Q: What chemical problem does this site on purine nucleoside phosphorylase from Desulfobacterales pose for a nanobody?

A: It mixes aromatic and aliphatic side chains, which favor burial, with arginines and lysine, which need water or polar partners. A binder has to cover the first kind without stranding the second. Every structure and binding outcome here is computed, and none comes from measurement.

Q: The target sequence is: MRWVCDGMLRYLQFPMLAELHGFRHGIFTRFSVAQDGRKKPFNIGRGGPFLENETLSNRRRMIRATGFPTAVYARQVHGADVATWTADAVPSTFDETASADLQGDALLTRATGTGLVIQTADCQSVMLADPVARVVANVHAGWRGSIQNILERTVQTMKQRFGCRPEHLICGIGPSLGPCCAEFIHFRREIPKSYWVYRREGDRFDFWRMSTDQLVKTGVKRRNITVSGLCTRCNPQLFFSYRGQGRSAGRFAAVIGLTS

The starting nanobody is: QVQLVESGGGLAKPGGSLRLSCVATGTISSNDVLGWYRQAPGKDRELVAEILGTRLTLYADSVKGRFTISRDDAKNAVYLQMSDLKSEDTAVYYCNIFRILDVKSDDDVEHYWGQGTRVTVSS

In silico complex, binder last:
């Protein structure tokens, strides 16, 4: 991962995604940093423990830092639904800050000037870019979405809707709960037996490897997949984590889009 | 309570090198964010570099490729190796630690600052 600053904002980048011309992405961290070095919470999740005005201000700052005039947020329900944003798409809501919500845990677009936003505190944000077809996706993959194969559904929709080829996709698996911390003591009830190969000691699961294997199975080249390797619970100085912080946890953002 | 003592500042010529050191009186945790900031006369304090763990590093654009931050937690130390120094690098350099005291509270954080070490780059 590449750690970058833009004024008071800190964000992470995947080197392979950062090299793509006409694409822009970032994974924003838990804290913004004032000029004097003092760190302040940088929550973008609405309806949580943070003030609404501060949350909306942070969303505007985040999108300004990316340079996208429009932000499209997933209305995440831990499902496996894939939603497409197009020039003629009408979202369920639209506000004066040039932002929209779209029902689904995976977002796709070919539209330029649009940042696709996934918010998380332990669940994966998985970014996909087709530099040939010029399509981006941003996927919220929690354990429920993972066992429903949301990544396969996303790649299939990219193929069918936009003619993407899996061998062209460049993918990043963002900061999330790692195999060091992803404990599922009720896994016999919650996780199908076909996924038990990903179990580690202490009933911990390697969802990073699961997501990698799911992408490879669709035809994505392993060399085109980068795992951040950053556990959100182990890195509270960078990330919100529900497992680490409970109900006081905010949400940090993963954003990807086309500039041209 | 952590106290930070910077050292290694001084006079350098353009193109020269200096190594700044900062030693903490308390234990540095691997989860601490360690950093260097600088303040030139009449200017605001600005970021130079930050490091988390051993490998996640962040640099201001003005110093990328010339400066290297590192840490040695066994010695409770953070370092700034400065190379290819320019007159614009003249400033007081401050060591910083950002620490989370309680992961469940956004207000239970601490910022520790040193007293600074002066770097002067002149012909």
């Amino acid at each position: 991962m590449r750690w970058v600053c833009d004024g008071m904002l800190r964000y992470l980048q995947f080197p392979m995604l950062a090299e793509l011309h006409g694409f822009r992405h970032g994974i924003f961290t838990r804290f913004s940093v004032a000029q004097d070095g003092r760190k302040k919470p940088f929550n973008i999740g609405r309806g949580g423990p943070f003030l609404e005005n501060e949350t909306l201000s942070n969303r505007r700052r985040m999108i300004r830092a990316t340079g996208f005039p429009t932000a499209v947020y997933a209305r995440q329900v831990h499902g496996a639904d894939v939603a497409t944003w197009t020039a003629d798409a009408v979202p369920s809501t639209f506000d004066e800050t040039a932002s929209a919500d779209l029902q689904g845990d995976a977002l796709l677009t070919r539209a330029t000037g649009t940042g696709l936003v996934i918010q998380t505190a332990d669940c994966q944000s998985v970014m996909l870019a087709d530099p040939v077809a010029r399509v981006v996706a941003n996927v919220h993959a929690g354990w429920r979405g993972s066992i429903q194969n949301i990544l396969e559904r996303t790649v299939q929709t990219m193929k069918q809707r936009f003619g993407c080829r899996p061998e062209h996709l460049i993918c990043g698996i963002g900061p999330s709960l790692g195999p060091c911390c992803a404990e599922f003591i009720h896994f016999r009830r919650e996780i199908p037996k076909s996924y038990w190969v990903y179990r580690r000691e202490g009933d911990r699961f390697d969802f990073w490897r699961m997501s990698t294997d799911q992408l490879v199975k669709t035809g994505v080249k392993r060399r085109n997949i980068t795992v951040s390797g950053l556990c959100t619970r182990c890195n509270p100085q960078l990330f919100f984590s529900y497992r680490g912080q409970g109900r006081s946890a905010g949400r940090f953002a993963a954003v990807i889009g086309l500039t041209s | 309570q952590v106290q930070l003592v910077e050292s290694g500042g001084g006079l350098a010529k353009p193109g020269g090198s200096l190594r700044l050191s900062c030693v903490a009186t308390g234990t540095i945790s691997s989860n601490d964010v360690l950093g260097w900031y600088r303040q030139a006369p009449g200017k605001d304090r600005e970021l130079v570099a930050e490091i988390l763990g051993t490998r996640l590093t962040l640099y201001a654009d003005s110093v990328k490729g010339r400066f290297t931050i590192s840490r040695d937690d066994a010695k409770n130390a953070v370092y700034l190796q400065m190379s290819d120094l320019k007159s614009e690098d003249t400033a007081v350099y401050y060591c910083n630690i950002f620490r989370i005291l309680d992961v469940k509270s956004d207000d239970d954080v601490e910022h520790y600052w040193g007293q600074g070490t002066r770097v002067t780059v002149s012909s």

How do they meet?

A: With each chain numbered sequentially, not by an antibody scheme, the binder's CDR2 lies against target Trp3, and its Glu50 forms salt bridges with target Arg10 and Lys39. CDR3 runs across target Phe31, Pro41 and Pro236. The starting design is the current lead until a variant outranks it.

Q: Would Phe98→Leu, in CDR3, strengthen the binder's grip?

A: No, the predicted grip is far weaker. Binder Phe98 rests against target Phe31 and Lys39, whereas the leucine variant has no reliable pose. A flat ring may cover the neighboring ring and the lysine's carbon chain better than a smaller, branched group can.

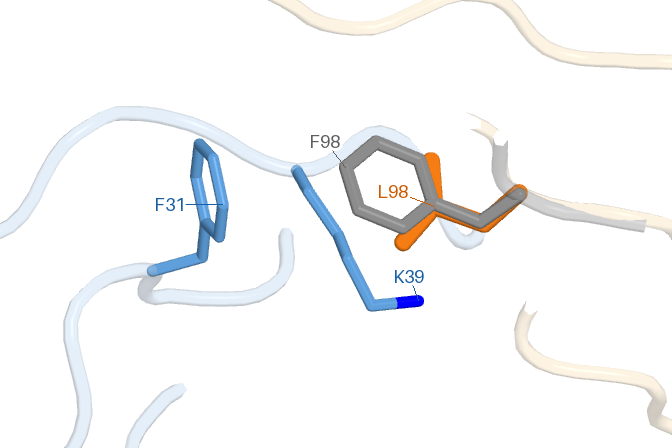
Phe98→Leu laid onto the earlier pose near target Phe31 and Lys39, with the old side chain gray, the new one orange and target residues blue. In every panel, a dashed line is a polar contact in that particular model; the text follows the consensus of the predictions, so the two can differ.

Q: Would Leu56→Met + His111→Tyr tighten or loosen the grip?

A: Loosen it, as modelled. In CDR2, Leu56 touches target Trp3 and Leu12. In CDR3, His111 lies against target Arg38 and hydrogen-bonds to the backbone of Lys39. Methionine is more flexible and tyrosine longer, but the variant's placement is uncertain and neither change can be blamed individually.

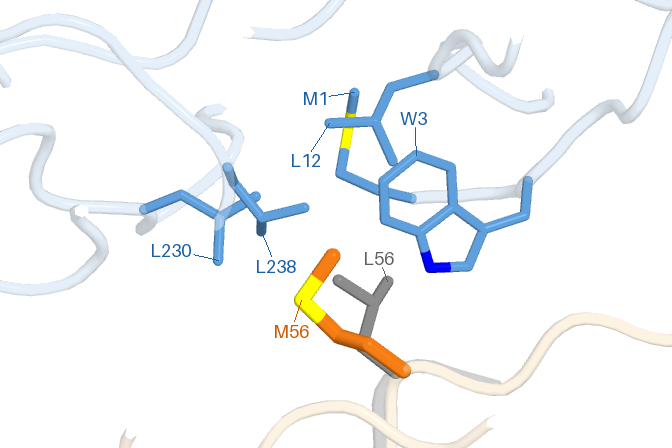
Leu56→Met near target Trp3, Leu12, Leu230 and Leu238.

Q: Rate Asn31→Tyr, in CDR1, as positive, negative or null for affinity.

A: Strongly negative, the predictions say. Binder Asn31 only grazes target Cys234 and Gln237, and with tyrosine no dependable complex emerges. The ring may be too bulky for this edge, although such light contacts do not explain so large a drop.

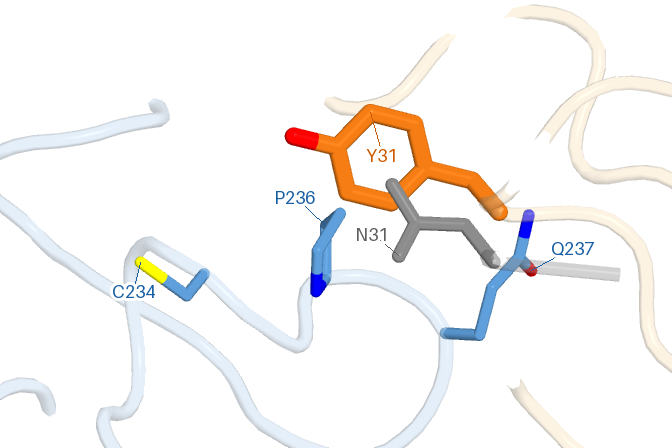
Asn31→Tyr near target Cys234, Pro236 and Gln237.

Q: Does His111→Asp reduce the binder's hold?

A: Yes, the predicted hold is reduced. A carboxylate looks suitable beside target Arg38 and Lys39, yet the variant finds no convincing pose. Aspartate lacks the ring that histidine sets against Arg38, and ordinarily cannot donate a hydrogen bond, so it may fit this spot poorly.

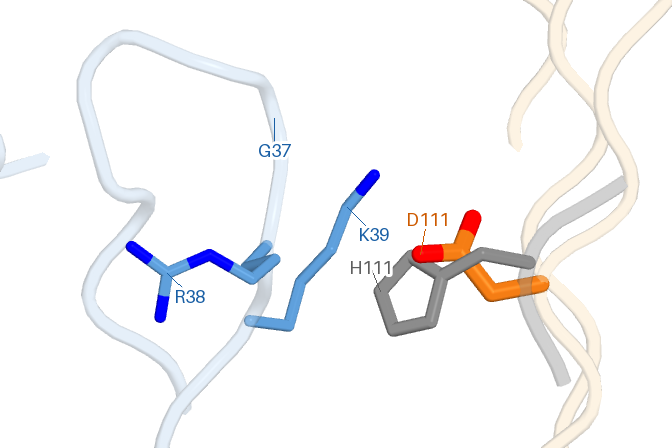
His111→Asp near target Gly37, Arg38 and Lys39.

Q: How would binding shift with Leu52→Phe, in CDR2?

A: It is predicted to stay about level. Leucine contacts target Gln237 and Leu238. Phenylalanine keeps Leu238 and exchanges Gln237 for Trp3, while binder Glu50 loses its own contact with Trp3. The larger side chain seems only to redistribute the packing, and the current lead stays.

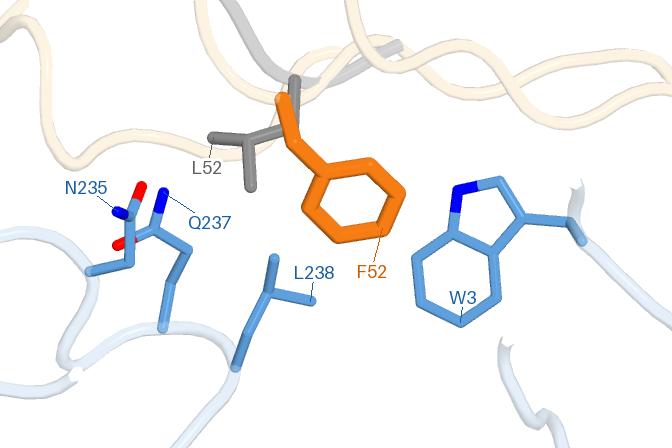
Leu52→Phe near target Trp3, Gln237 and Leu238.

Q: Would Ile100→Met + His111→Tyr, both in CDR3, strengthen the grip?

A: No, the computed grip weakens sharply. Ile100 nestles among target Phe31, Pro236 and Gln237, where a compact, branched shape may suit better than a flexible chain. However, His111's contacts with target Arg38 and Lys39 are also at stake, and with no trustworthy pose the two effects cannot be separated.

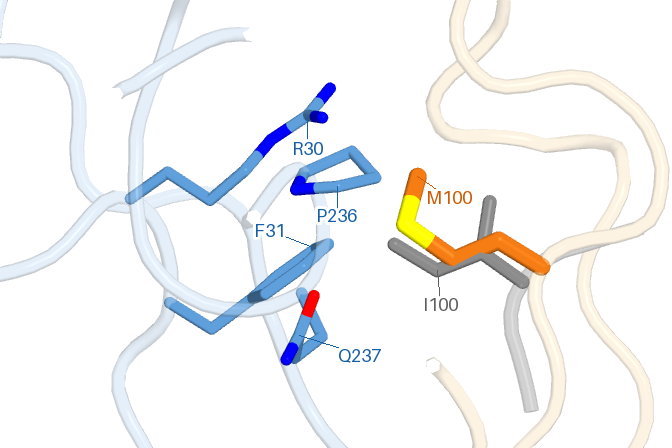
Ile100→Met near target Phe31, Pro236 and Gln237.

Q: Would Gly53→Asn, in CDR2, tighten or loosen the grip?

A: Tighten it, according to the model, and this variant becomes the current lead. Neither residue touches the target consistently, so contacts do not explain the gain. Asparagine might restrict the loop's flexibility, but that is conjecture.

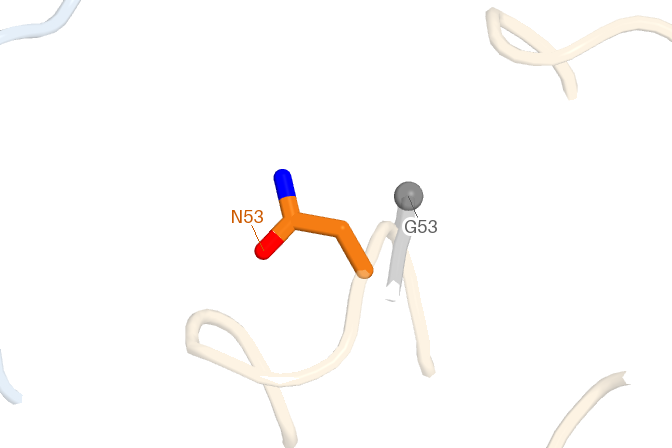
Gly53→Asn, with no target residue close enough to be drawn.

Q: With Asn53 in place, rate His111→Asp for affinity.

A: Strongly negative in the prediction. Aspartate forms a salt bridge with target Lys39, replacing histidine's Arg38 packing and backbone hydrogen bond. Binder Glu50 loses its own bridge to Lys39, and binder Asp106 leaves target Phe50. New contacts from binder Asn31 to target Gln237 and binder Tyr37 to target Asp36 do not compensate. The two acids may be competing for one lysine.

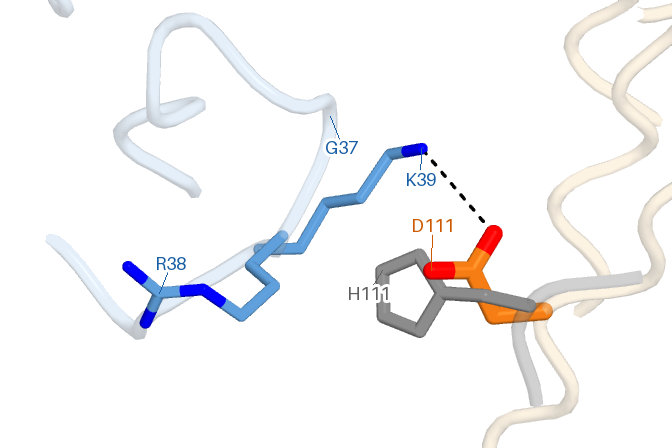
His111→Asp in the Asn53 design, near target Gly37, Arg38 and Lys39.

Q: Does Asp106→Tyr, in CDR3, reduce the hold?

A: Yes, the modelled hold is reduced. Aspartate forms a salt bridge with target Arg30 and touches Pro41 and Phe50. Tyrosine gives up the bridge but packs against all three, plus target Phe240 and Ser248, and hydrogen-bonds to the backbone of Ser248 and Gly250. The wider contact leaves the decline unexplained, though accommodating the ring could strain the loop.

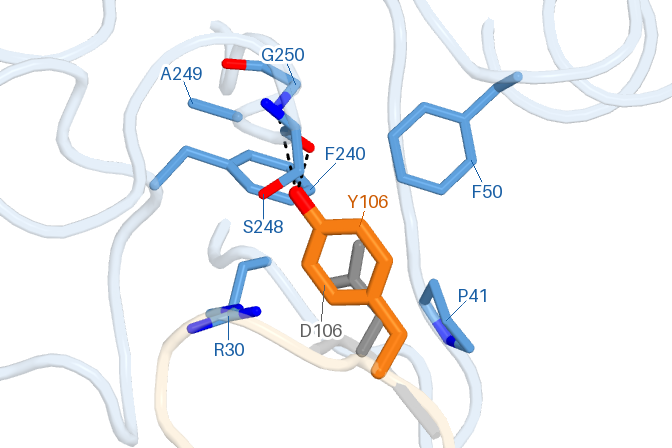
Asp106→Tyr near target Arg30, Pro41, Phe50, Phe240, Ser248 and Gly250.

Q: How would binding shift with Phe98→Lys?

A: It is expected to weaken greatly. The ring that meets target Phe31 and Lys39 is gone, and no credible pose remains. A positive charge beside target Lys39 could be repelled, but uncharged leucine also fares badly, so loss of the ring is the simpler inference.

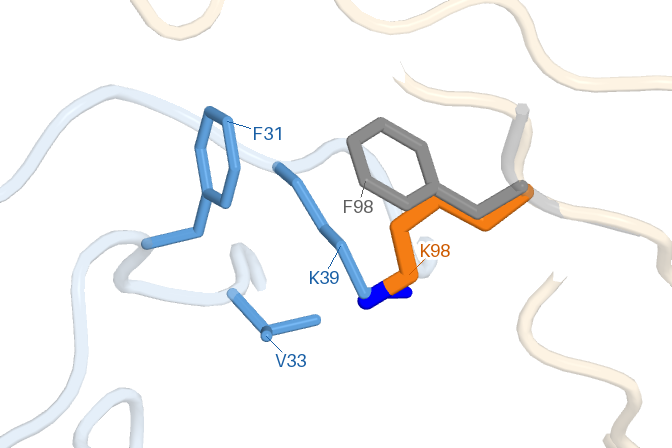
Phe98→Lys laid onto the earlier pose near target Phe31, Val33 and Lys39.

Q: Would Val33→Ile, in the binder's CDR1, strengthen the grip?

A: Yes, predicted binding strengthens. Valine touches only target Gln237, while isoleucine also reaches target Trp3, and binder Asn31 gains a backbone hydrogen bond to Gln237. One extra carbon plausibly fills a gap while preserving the branched shape. The current lead now carries Asn53 and Ile33.

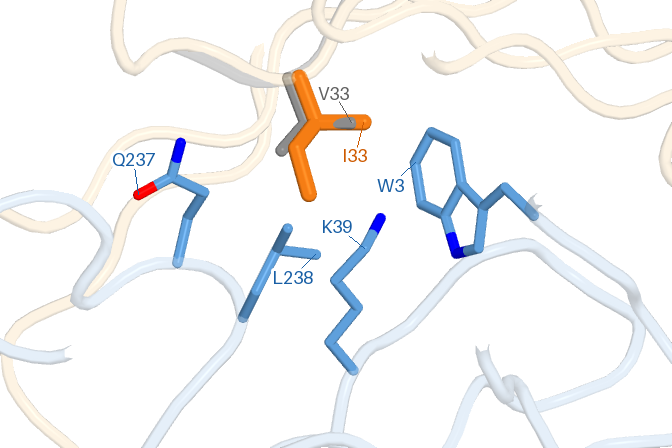
Val33→Ile near target Trp3, Lys39, Gln237 and Leu238.

Q: Would Leu58→Thr + Lys104→Phe tighten or loosen the grip?

A: Loosen it considerably, by computation. In CDR2, Leu58 covers target Trp3 and Cys5. In CDR3, Lys104 lies along target Gln245 and makes a backbone hydrogen bond to Ser248. The variant has no settled pose. Threonine offers less nonpolar surface and phenylalanine puts a ring among polar partners, so either could be responsible.

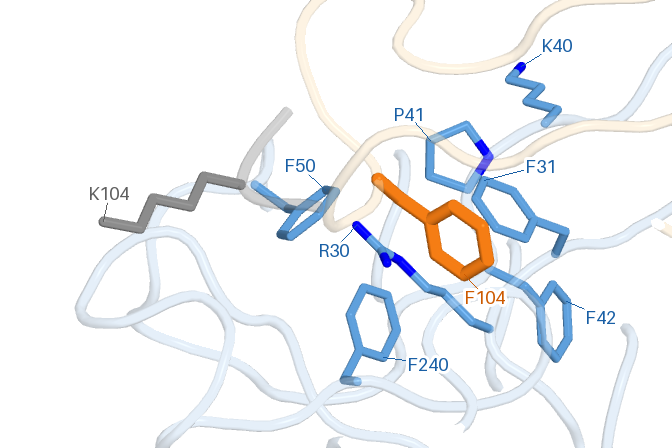
Lys104→Phe laid onto the earlier pose near target Arg30, Phe31, Pro41, Phe50 and Phe240.

Q: Rate Leu52→Ile + Leu58→Ala for affinity.

A: Negative by a wide predicted margin. Ile52 keeps target Gln237 and Leu238 and adds Trp3, while Ala58 keeps Trp3 but loses Cys5. Binder Ile33 and Glu50 both leave Trp3, Ile33 picks up target Lys39, and binder Asn31's hydrogen bond disappears. Shortening position 58 may unsettle the packing around the tryptophan, though this pair does not isolate it.

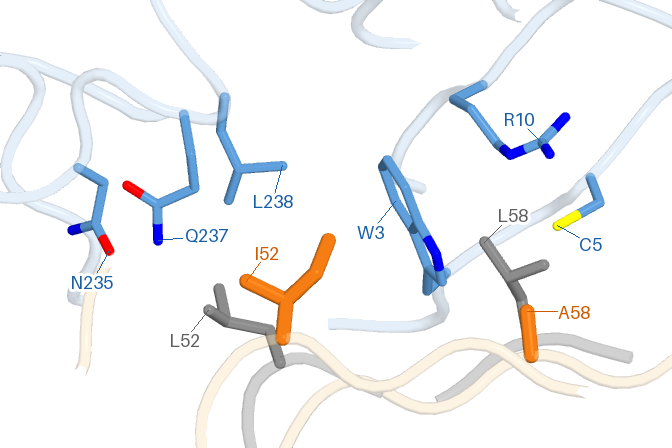
Leu52→Ile + Leu58→Ala near target Trp3, Cys5, Arg10, Gln237 and Leu238.

Q: Does Thr57→Ser, in CDR2, reduce the hold?

A: No, the predicted hold is essentially unaffected. Both residues merely brush target Trp3, so the missing methyl probably matters little. Binder Ile33 gains contact with target Lys39, and binder Asn31 loses its bond to target Gln237. The current lead keeps threonine.

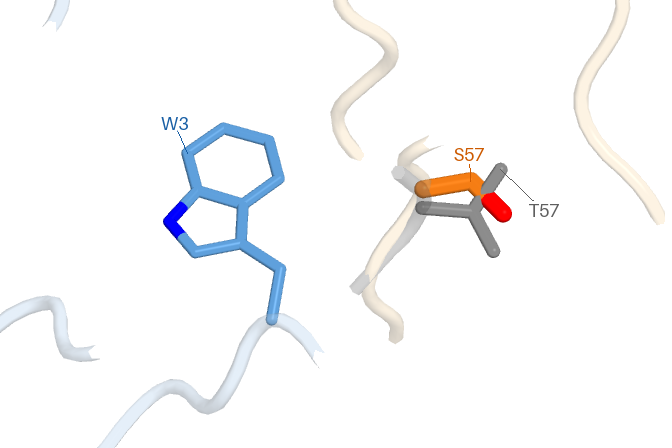
Thr57→Ser near target Trp3.

Q: How would binding shift with Leu58→Pro + Ser105→Lys?

A: It would weaken markedly, the model suggests. Pro58 retains target Trp3 but loses Cys5. In CDR3, Ser105 skims target Arg30, whereas lysine finds no lasting partner. Binder Leu47 also loses Cys5, binder Ile33 loses Trp3, and binder Asn31's hydrogen bond goes. Every variant replacing Leu58 falls steeply, which suggests its reach matters, but each carries a second change.

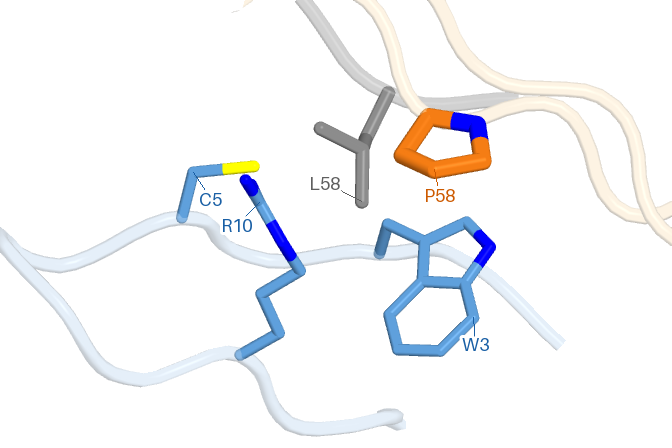
Leu58→Pro near target Trp3, Cys5 and Arg10.

Q: Would Asp106→Pro + Asp107→Tyr, both in CDR3, strengthen the grip?

A: Yes, the computed grip strengthens, making this the current lead. Pro106 keeps target Pro41 and Phe50 without the Arg30 salt bridge. Asp107 has no stable partner, but Tyr107 leans on Pro41. Binder Val109 gains target Phe31, while binder Asn31's hydrogen bond is lost. Proline may stiffen the loop while tyrosine covers nonpolar surface, although the credit belongs to the pair. Losing the bridge is therefore unlikely to be the whole explanation for Tyr106's decline.

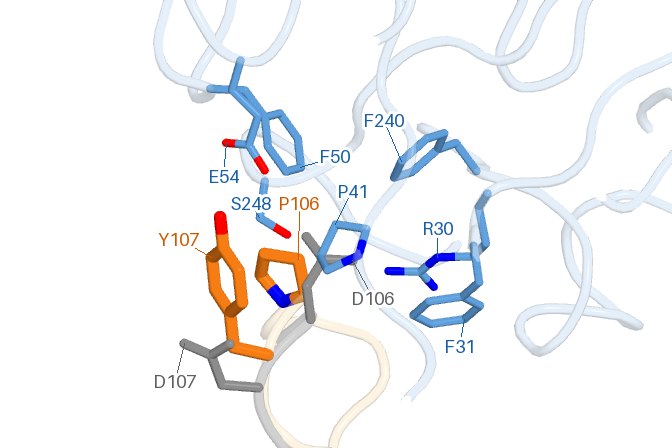
Asp106→Pro + Asp107→Tyr near target Arg30, Phe31, Pro41 and Phe50.

Q: Which design is best overall?

A: The one carrying Val33→Ile + Gly53→Asn + Asp106→Pro + Asp107→Tyr. It is predicted to bind far better than the start, with a confidently modelled interface.

Its sequence is: QVQLVESGGGLAKPGGSLRLSCVATGTISSNDILGWYRQAPGKDRELVAEILNTRLTLYADSVKGRFTISRDDAKNAVYLQMSDLKSEDTAVYYCNIFRILDVKSPYDVEHYWGQGTRVTVSS

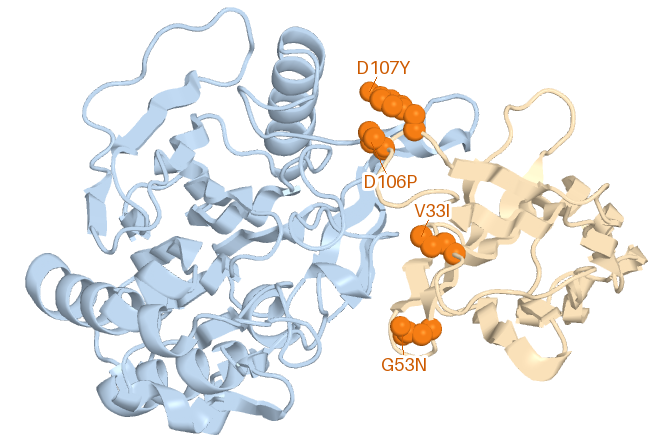
The final complex, with the target pale blue, the binder pale orange and side chains that differ from the start as orange spheres.

Q: What does this target want from a binder?

A: The predictions favor nonpolar cover around target Trp3 from binder Ile33, Leu56 and Leu58, with Leu52 against target Leu238 and binder Glu50 pairing with target Arg10 and Lys39. In CDR3 they favor an aromatic ring at 98 and branched Ile100 against target Phe31, histidine at 111 beside target Arg38, and Pro106 with Tyr107 over target Pro41. Binder Lys104 keeps its backbone bond to target Ser248, and asparagine is preferred to glycine at 53 for unclear reasons. Support for binder positions 56, 58, 100 and 104 is less direct, since they change only in pairs.

The predictions disfavor losing the ring at binder position 98, an acid at 111, tyrosine at 31 or on its own at 106, and probably a shorter side chain at 58. Here a new salt bridge or a wider contact patch can come with weaker predicted binding, so each is best judged alongside what it displaces.